# Substitutions in an antibody Fv against a STAS domain protein

The target is a STAS domain-containing protein from Streptosporangiales: MYDRRPPRSRMTFETDDRARVTLVSHPFGLRITGEIDRGNRHLLAGALTWALLAGSHDIRLDLSGLTFIDVAGMRLIVTAAARLSSDREVILDPISPAVRRVLSLTGWDQAPGLRVCS

The starting Fv, numbered sequentially along each chain, is: VH: EVQLLESGGDLIQPGGSLRLSCAASGVTLSNYYMSWVRQAPGKGLEWVSIILDADITRYADSVKGRFTISRDNSKNTLYLQMHSLRAEDTAVYYCARENKRSSMDVWGKGTTVTVSS VL: DIVMTQSPSFLSASVGDRVTITCRASQGIDNYLAWYQQKPGKAPKLLIQADGTLHSGVPSRFSGSGSGTEFTLTISSLQPEDFATYYCQQAYGRSLTFGQGTKVEIK

Predicted starting complex, target first:
């Protein structure tokens, strides 16, 4: 069977049945929808690694459609922000109620290199 | 079938120590936020503590500094270590699992702690 | 701590009645409010999840509404098995405070 993947660059990442991660241009970043947990956290990890390496821009995350993220998933985002040079940020804009819950419980809304917009 | 079973409740004198356990079956506890909730006789529900992972725990002000929540993943068991017990700690203690919608969807049957001179 | 205030504390009703219980938060909690039912000698049971959705296996006569600071649990047609105590609980802050409870009794 012919395996035809969509015309793909860094624009769209692989999805599973519970989450989708999409590259966004202008502003540079990612859109994440669905649920992130132990079974698919690697999708988020891969996308963040790509975004870290892809350039020198801030990384904007549209998390408005992220209905669940566990602590380990949020730690991936916080770790990515900490790895950026001091002139770059990870910007969470907008966030969902689920993201707000994890940020509130952890206190990571004040993490180095992270900016939260709601 | 997910089940939570608390144990370790006892009659103890003020100032004493006690450790409660919550054994889980049908679920891996490390995949979920877990809470202790207590209910004094004839009173309402009072949240006691939550564990998110080994580094991140939260406590009600009434127990902070006296109680410690922890989890042993190899035994799939949640713990509440209680020290400096007071009469007002007398209650049924429940463990509860928080689901992905930030709600406690599975509860144990409770274990009774009585603090009396 | 976020203080949760339920009203009424007691409610007397007949089978078939529409029952409304109100929960007010001392600050905004978005939609992070859950509702529980508890019968004597039993553990609490989840009814309405913090996103406003009905928990699995809960009858459709139960519904939750509200956001921000004011929330309502509605039982559209009270059944004999619904006589119980009901609690709201916020899951927004670092503490997970409950309301004082509302006991629903037979009239």

All structures and outcomes described here are computed predictions, and none is a laboratory measurement.

Round 1. Light R94->Q, in CDR-L3, scores below the reference, meaning the best design so far, which here is the starting Fv. Arginine and glutamine both hydrogen-bond to the backbone of target S104, so the contacts do not explain the decline. Arginine's charge or longer reach may matter, and light R94 stays.

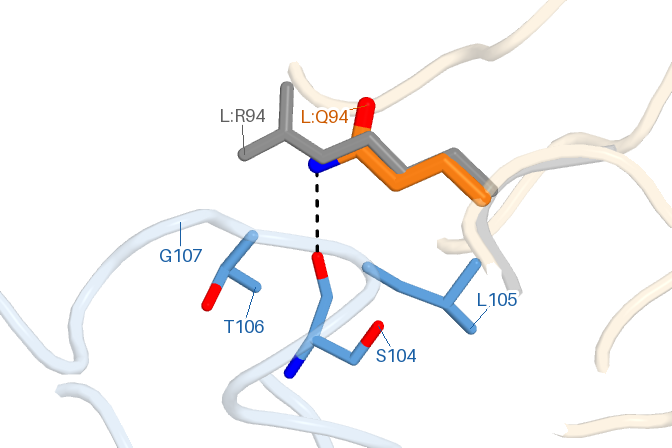
Light R94->Q is shown near target S104 and L105, with the old side chain in gray, the new one in orange and target residues in blue. The close-ups each come from a single predicted structure, whose polar contacts are dashed; the text goes by what most predictions agree on, which may be fewer bonds.

Round 2. Heavy E98->K, in CDR-H3, falls far below the reference. The glutamate forms a salt bridge with R101 on a target helix, whereas the lysine variant cannot be placed on the target with confidence. Reversing the charge probably turns an attraction into a repulsion. Heavy E98 is kept.

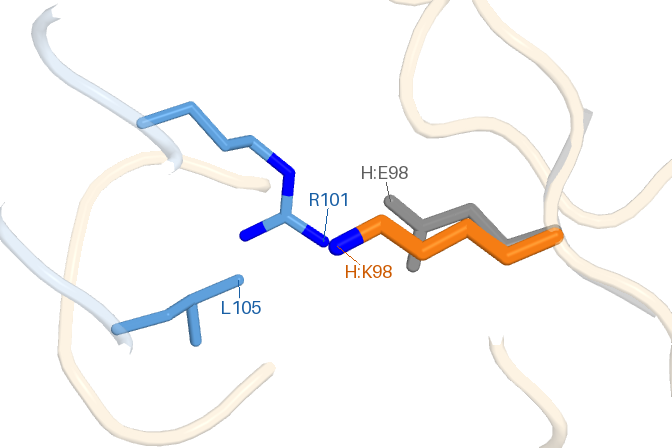
Heavy E98->K is shown near target R101 and L105, with the variant laid onto the earlier design's pose.

Round 3. Heavy K100->R, also in CDR-H3, scores above the reference. Both side chains form salt bridges with the target loop residues E35 and D37, rest against target F68, and lie near the like charge of target R18. Arginine also packs against D37, suggesting that its broad, flat guanidinium group fits this acidic patch more closely.

Elsewhere, heavy D53 gives up its salt bridge with target R75, gains a hydrogen bond to the backbone of target V71, and meets target D70 despite their shared charge. Heavy I56 leaves target T106. The variant with heavy R100 becomes the reference.

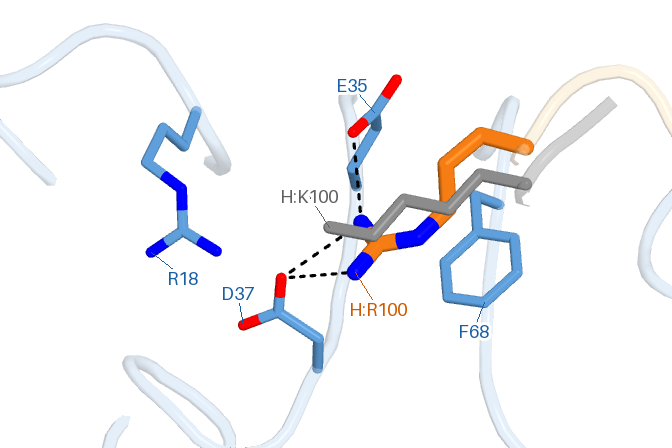
Heavy K100->R is shown with target R18, E35, D37 and F68.

Round 4. Together, heavy S102->Y in CDR-H3 and light D30->W in CDR-L1 lift the design above the reference. The serine lies against target R101; the tyrosine keeps that contact, extends to target A98 and hydrogen-bonds to its backbone. Light D30 forms a salt bridge with target R100, and tryptophan packs against that arginine instead. Light Y32 also gains a hydrogen bond to target R100, and light Y92 settles against target S104.

Aromatic rings can cover an arginine's aliphatic stem and interact with its positive charge, which may suit this helix. Neither substitution can be credited alone, and both are carried forward.

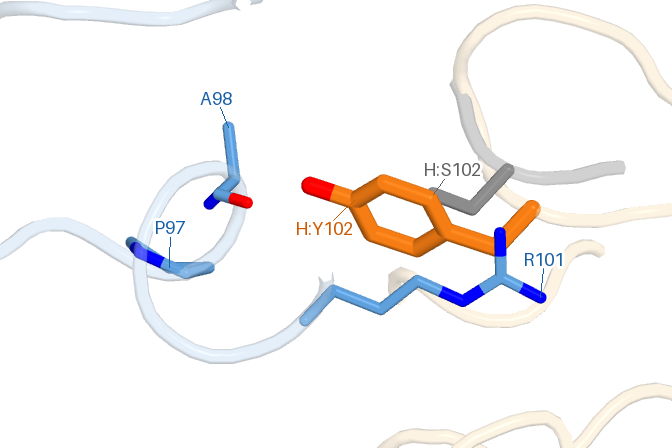
Heavy S102->Y is shown with target P97, A98 and R101.

Round 5. With heavy R58->K, in CDR-H2, the design scores level with the reference. Either residue hydrogen-bonds to the backbone of target L105, so a long, positively charged donor of either kind seems adequate. The reference retains heavy R58.

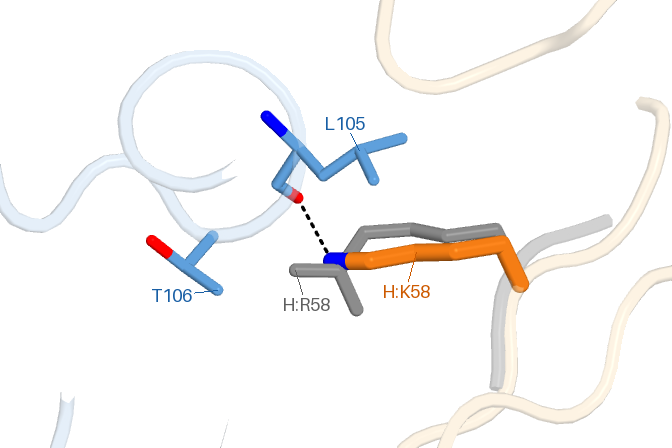
Heavy R58->K is shown beside target L105 and T106.

Round 6. Light Y92->L and light R94->Y, made together in CDR-L3, score far below the reference. Beforehand, light Y92 packs against target R100 and S104 and hydrogen-bonds to S104 through its own backbone, while light R94 lies against target L105. The variant has no reliably predicted binding arrangement, so its new contacts are unknown. Losing the ring at light 92 could be responsible, as could replacing a flexible cation with a bulky ring at light 94. Both substitutions are dropped.

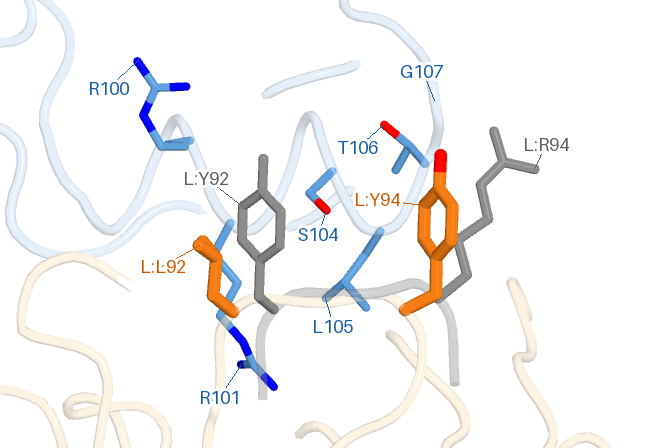
Light Y92->L and light R94->Y are shown with target R100, R101, S104 and L105.

Round 7. Heavy R100->L leaves the design below the reference. Leucine still touches target F68 but cannot form arginine's salt bridges with target E35 and D37. Escaping the like charge of target R18 apparently does not compensate. Nor do new contacts from heavy Y33 to target L105 and from heavy R58 to the backbone of target T106, which come as heavy I56 loses target W108. The arginine stays.

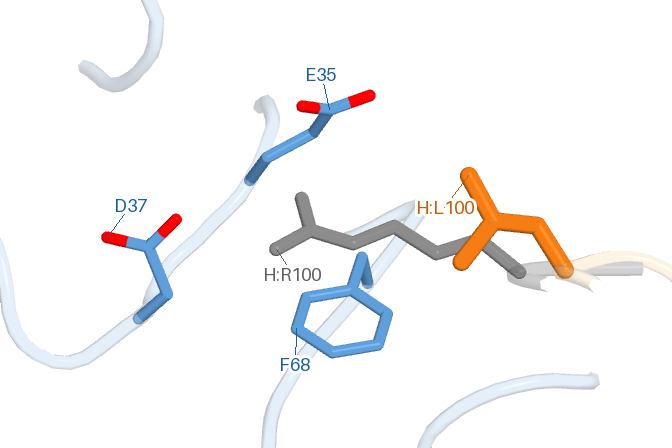
Heavy R100->L is shown with target E35, D37 and F68.

Round 8. Light W30->Q scores far below the reference. Tryptophan packs against target R100, which glutamine only grazes, and light Y92 loses its packing against target S104. Gains elsewhere, including a hydrogen bond from heavy N31 to target R38, do not rescue the design. The broad indole ring seems to provide cover for the arginine that a smaller polar amide cannot. Light W30 remains.

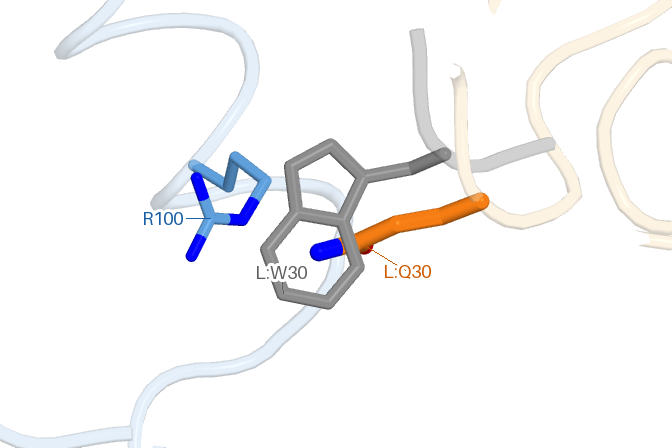
Light W30->Q is shown beside target R100.

Round 9. Restoring lysine with heavy R100->K puts the design below the reference. The salt bridges with target E35 and D37 and the contact with target F68 persist, but the packing against D37 disappears. This mirrors round 3 and suggests that shape matters here as well as charge. Heavy R100 is retained.

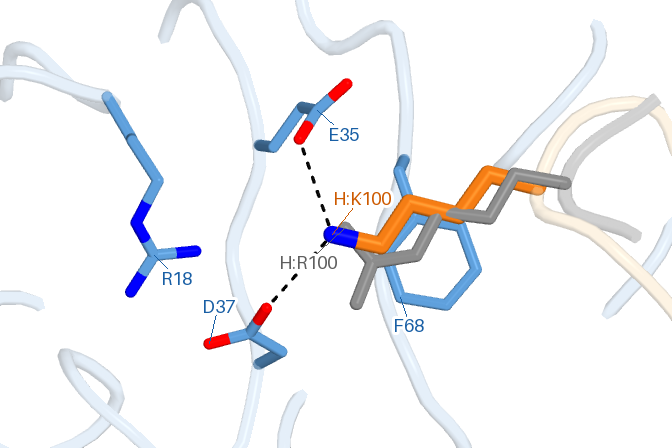
Heavy R100->K is shown with target R18, E35, D37 and F68.

Round 10. The combination of heavy R100->L and light W30->Y scores below the reference. Leucine again keeps the contact with target F68 while forfeiting the salt bridges with target E35 and D37, and heavy I56 again leaves target W108. Tyrosine packs against target R100, as tryptophan does. Because the leucine alone gives a decline in round 7, this result does not establish whether tyrosine matches tryptophan. Neither substitution is kept.

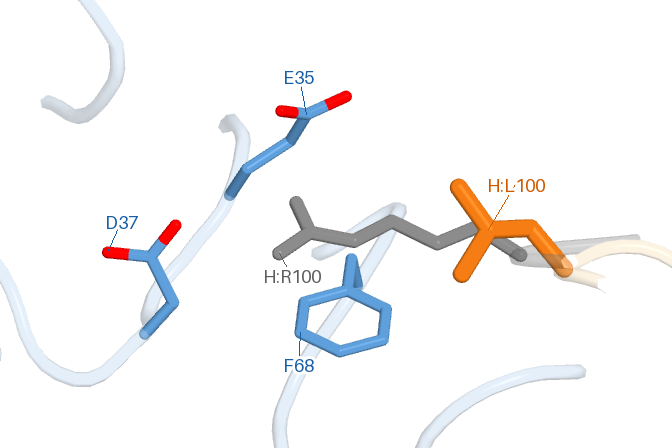
Heavy R100->L is shown against target E35, D37 and F68.

Round 11. Heavy L52->S, in CDR-H2, scores above the reference. Leucine packs against target V71 and L105, whereas serine reaches only V71. Heavy Y33 takes up the contact with L105, heavy N31 hydrogen-bonds to target R38, and heavy D53 forms a salt bridge with target R41. The smaller side chain plausibly lets its neighbors settle closer to the target, so a residue can help while making less contact itself. This variant is the new reference.

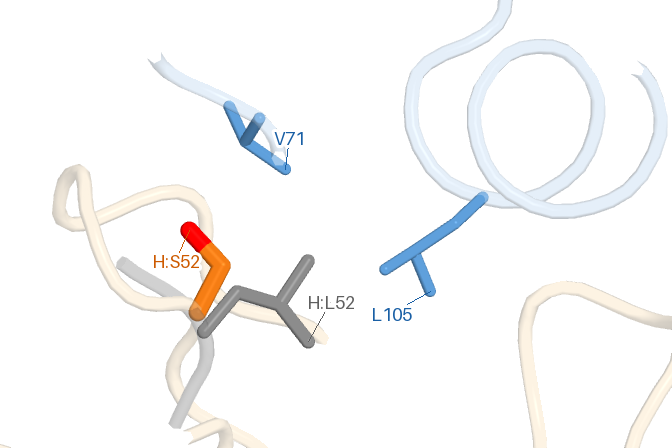
Heavy L52->S is shown with target V71 and L105.

Round 12. Light Y32->D, in CDR-L1, drops below the reference. The tyrosine packs against target P97, R100 and R101, and hydrogen-bonds to target R100 and the backbone of P97. Aspartate offers only a salt bridge with target R100. Among other shifts, heavy R101 pairs with target E35, but heavy D53 loses target R41 and heavy I56 loses target V71 and W108. An exposed charge pair seems a poor exchange for a ring that spans this surface, and light Y32 stays.

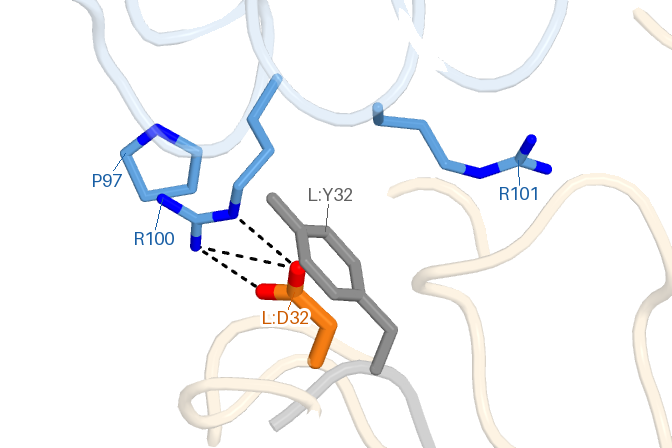
Light Y32->D is shown with target P97, R100 and R101.

Round 13. Heavy N31->D, in CDR-H1, scores about even with the reference. The hydrogen bond to R38 in a target loop becomes a salt bridge. However, heavy D53 loses its salt bridge with target R41, and heavy Y33 its hydrogen bond to the backbone of target V71. These changes may cancel, and heavy N31 is kept.

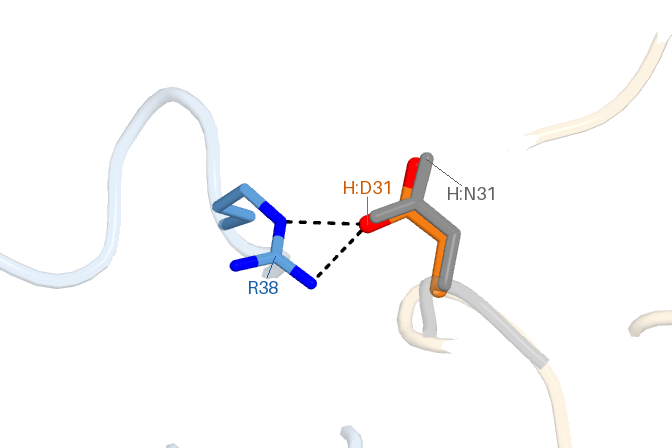
Heavy N31->D is shown beside target R38.

Round 14. After heavy Y33->F, in CDR-H1, the design scores on a par with the reference. Removing the hydroxyl ends the hydrogen bond to the backbone of target V71, but the ring still packs against V71 and target L105 and adds target D70 and R101. Other contacts shift in both directions: heavy Y102 gains target F68, for example, while heavy R100 loses its salt bridge with target E35. The hydroxyl appears dispensable when the ring remains. The reference keeps heavy Y33.

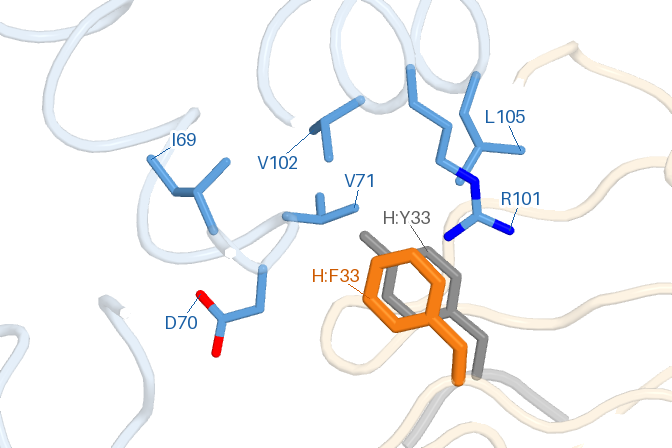
Heavy Y33->F is shown with target D70, V71, R101 and L105.

The best design is the reference established in round 11, carrying heavy L52->S, heavy K100->R, heavy S102->Y and light D30->W. It scores far above the starting Fv, and its interface is predicted with confidence.

Its sequence is: VH: EVQLLESGGDLIQPGGSLRLSCAASGVTLSNYYMSWVRQAPGKGLEWVSIISDADITRYADSVKGRFTISRDNSKNTLYLQMHSLRAEDTAVYYCARENRRYSMDVWGKGTTVTVSS VL: DIVMTQSPSFLSASVGDRVTITCRASQGIWNYLAWYQQKPGKAPKLLIQADGTLHSGVPSRFSGSGSGTEFTLTISSLQPEDFATYYCQQAYGRSLTFGQGTKVEIK

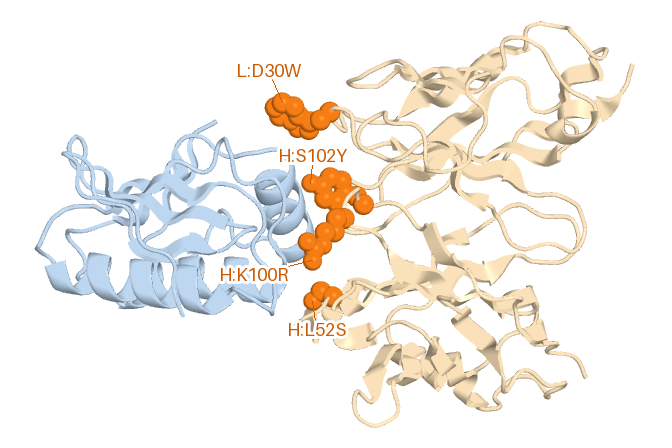
The whole final complex is shown with the target in pale blue, the binder in pale orange and the side chains that differ from the start as orange spheres.

For this target, the predictions favor aromatic cover along the helical surface bearing P97, A98, R100 and R101. Light W30 and light Y32 have direct support from single substitutions, while heavy Y102 and light Y92 are tested only in combinations. Charge pairing is favored between heavy E98 and target R101, and between heavy 100 and target E35 and D37, where arginine scores above both lysine and leucine.

Around target V71 and L105, the predictions favor a small residue at heavy 52 beside an aromatic ring at heavy 33. They prefer arginine to glutamine at light 94, and accept arginine or lysine at heavy 58 and asparagine or aspartate at heavy 31. They argue against a positive charge at heavy 98, an uncharged residue such as leucine at heavy 100, smaller polar side chains in place of the rings at light 30 and 32, and the pairing of leucine at light 92 with tyrosine at light 94.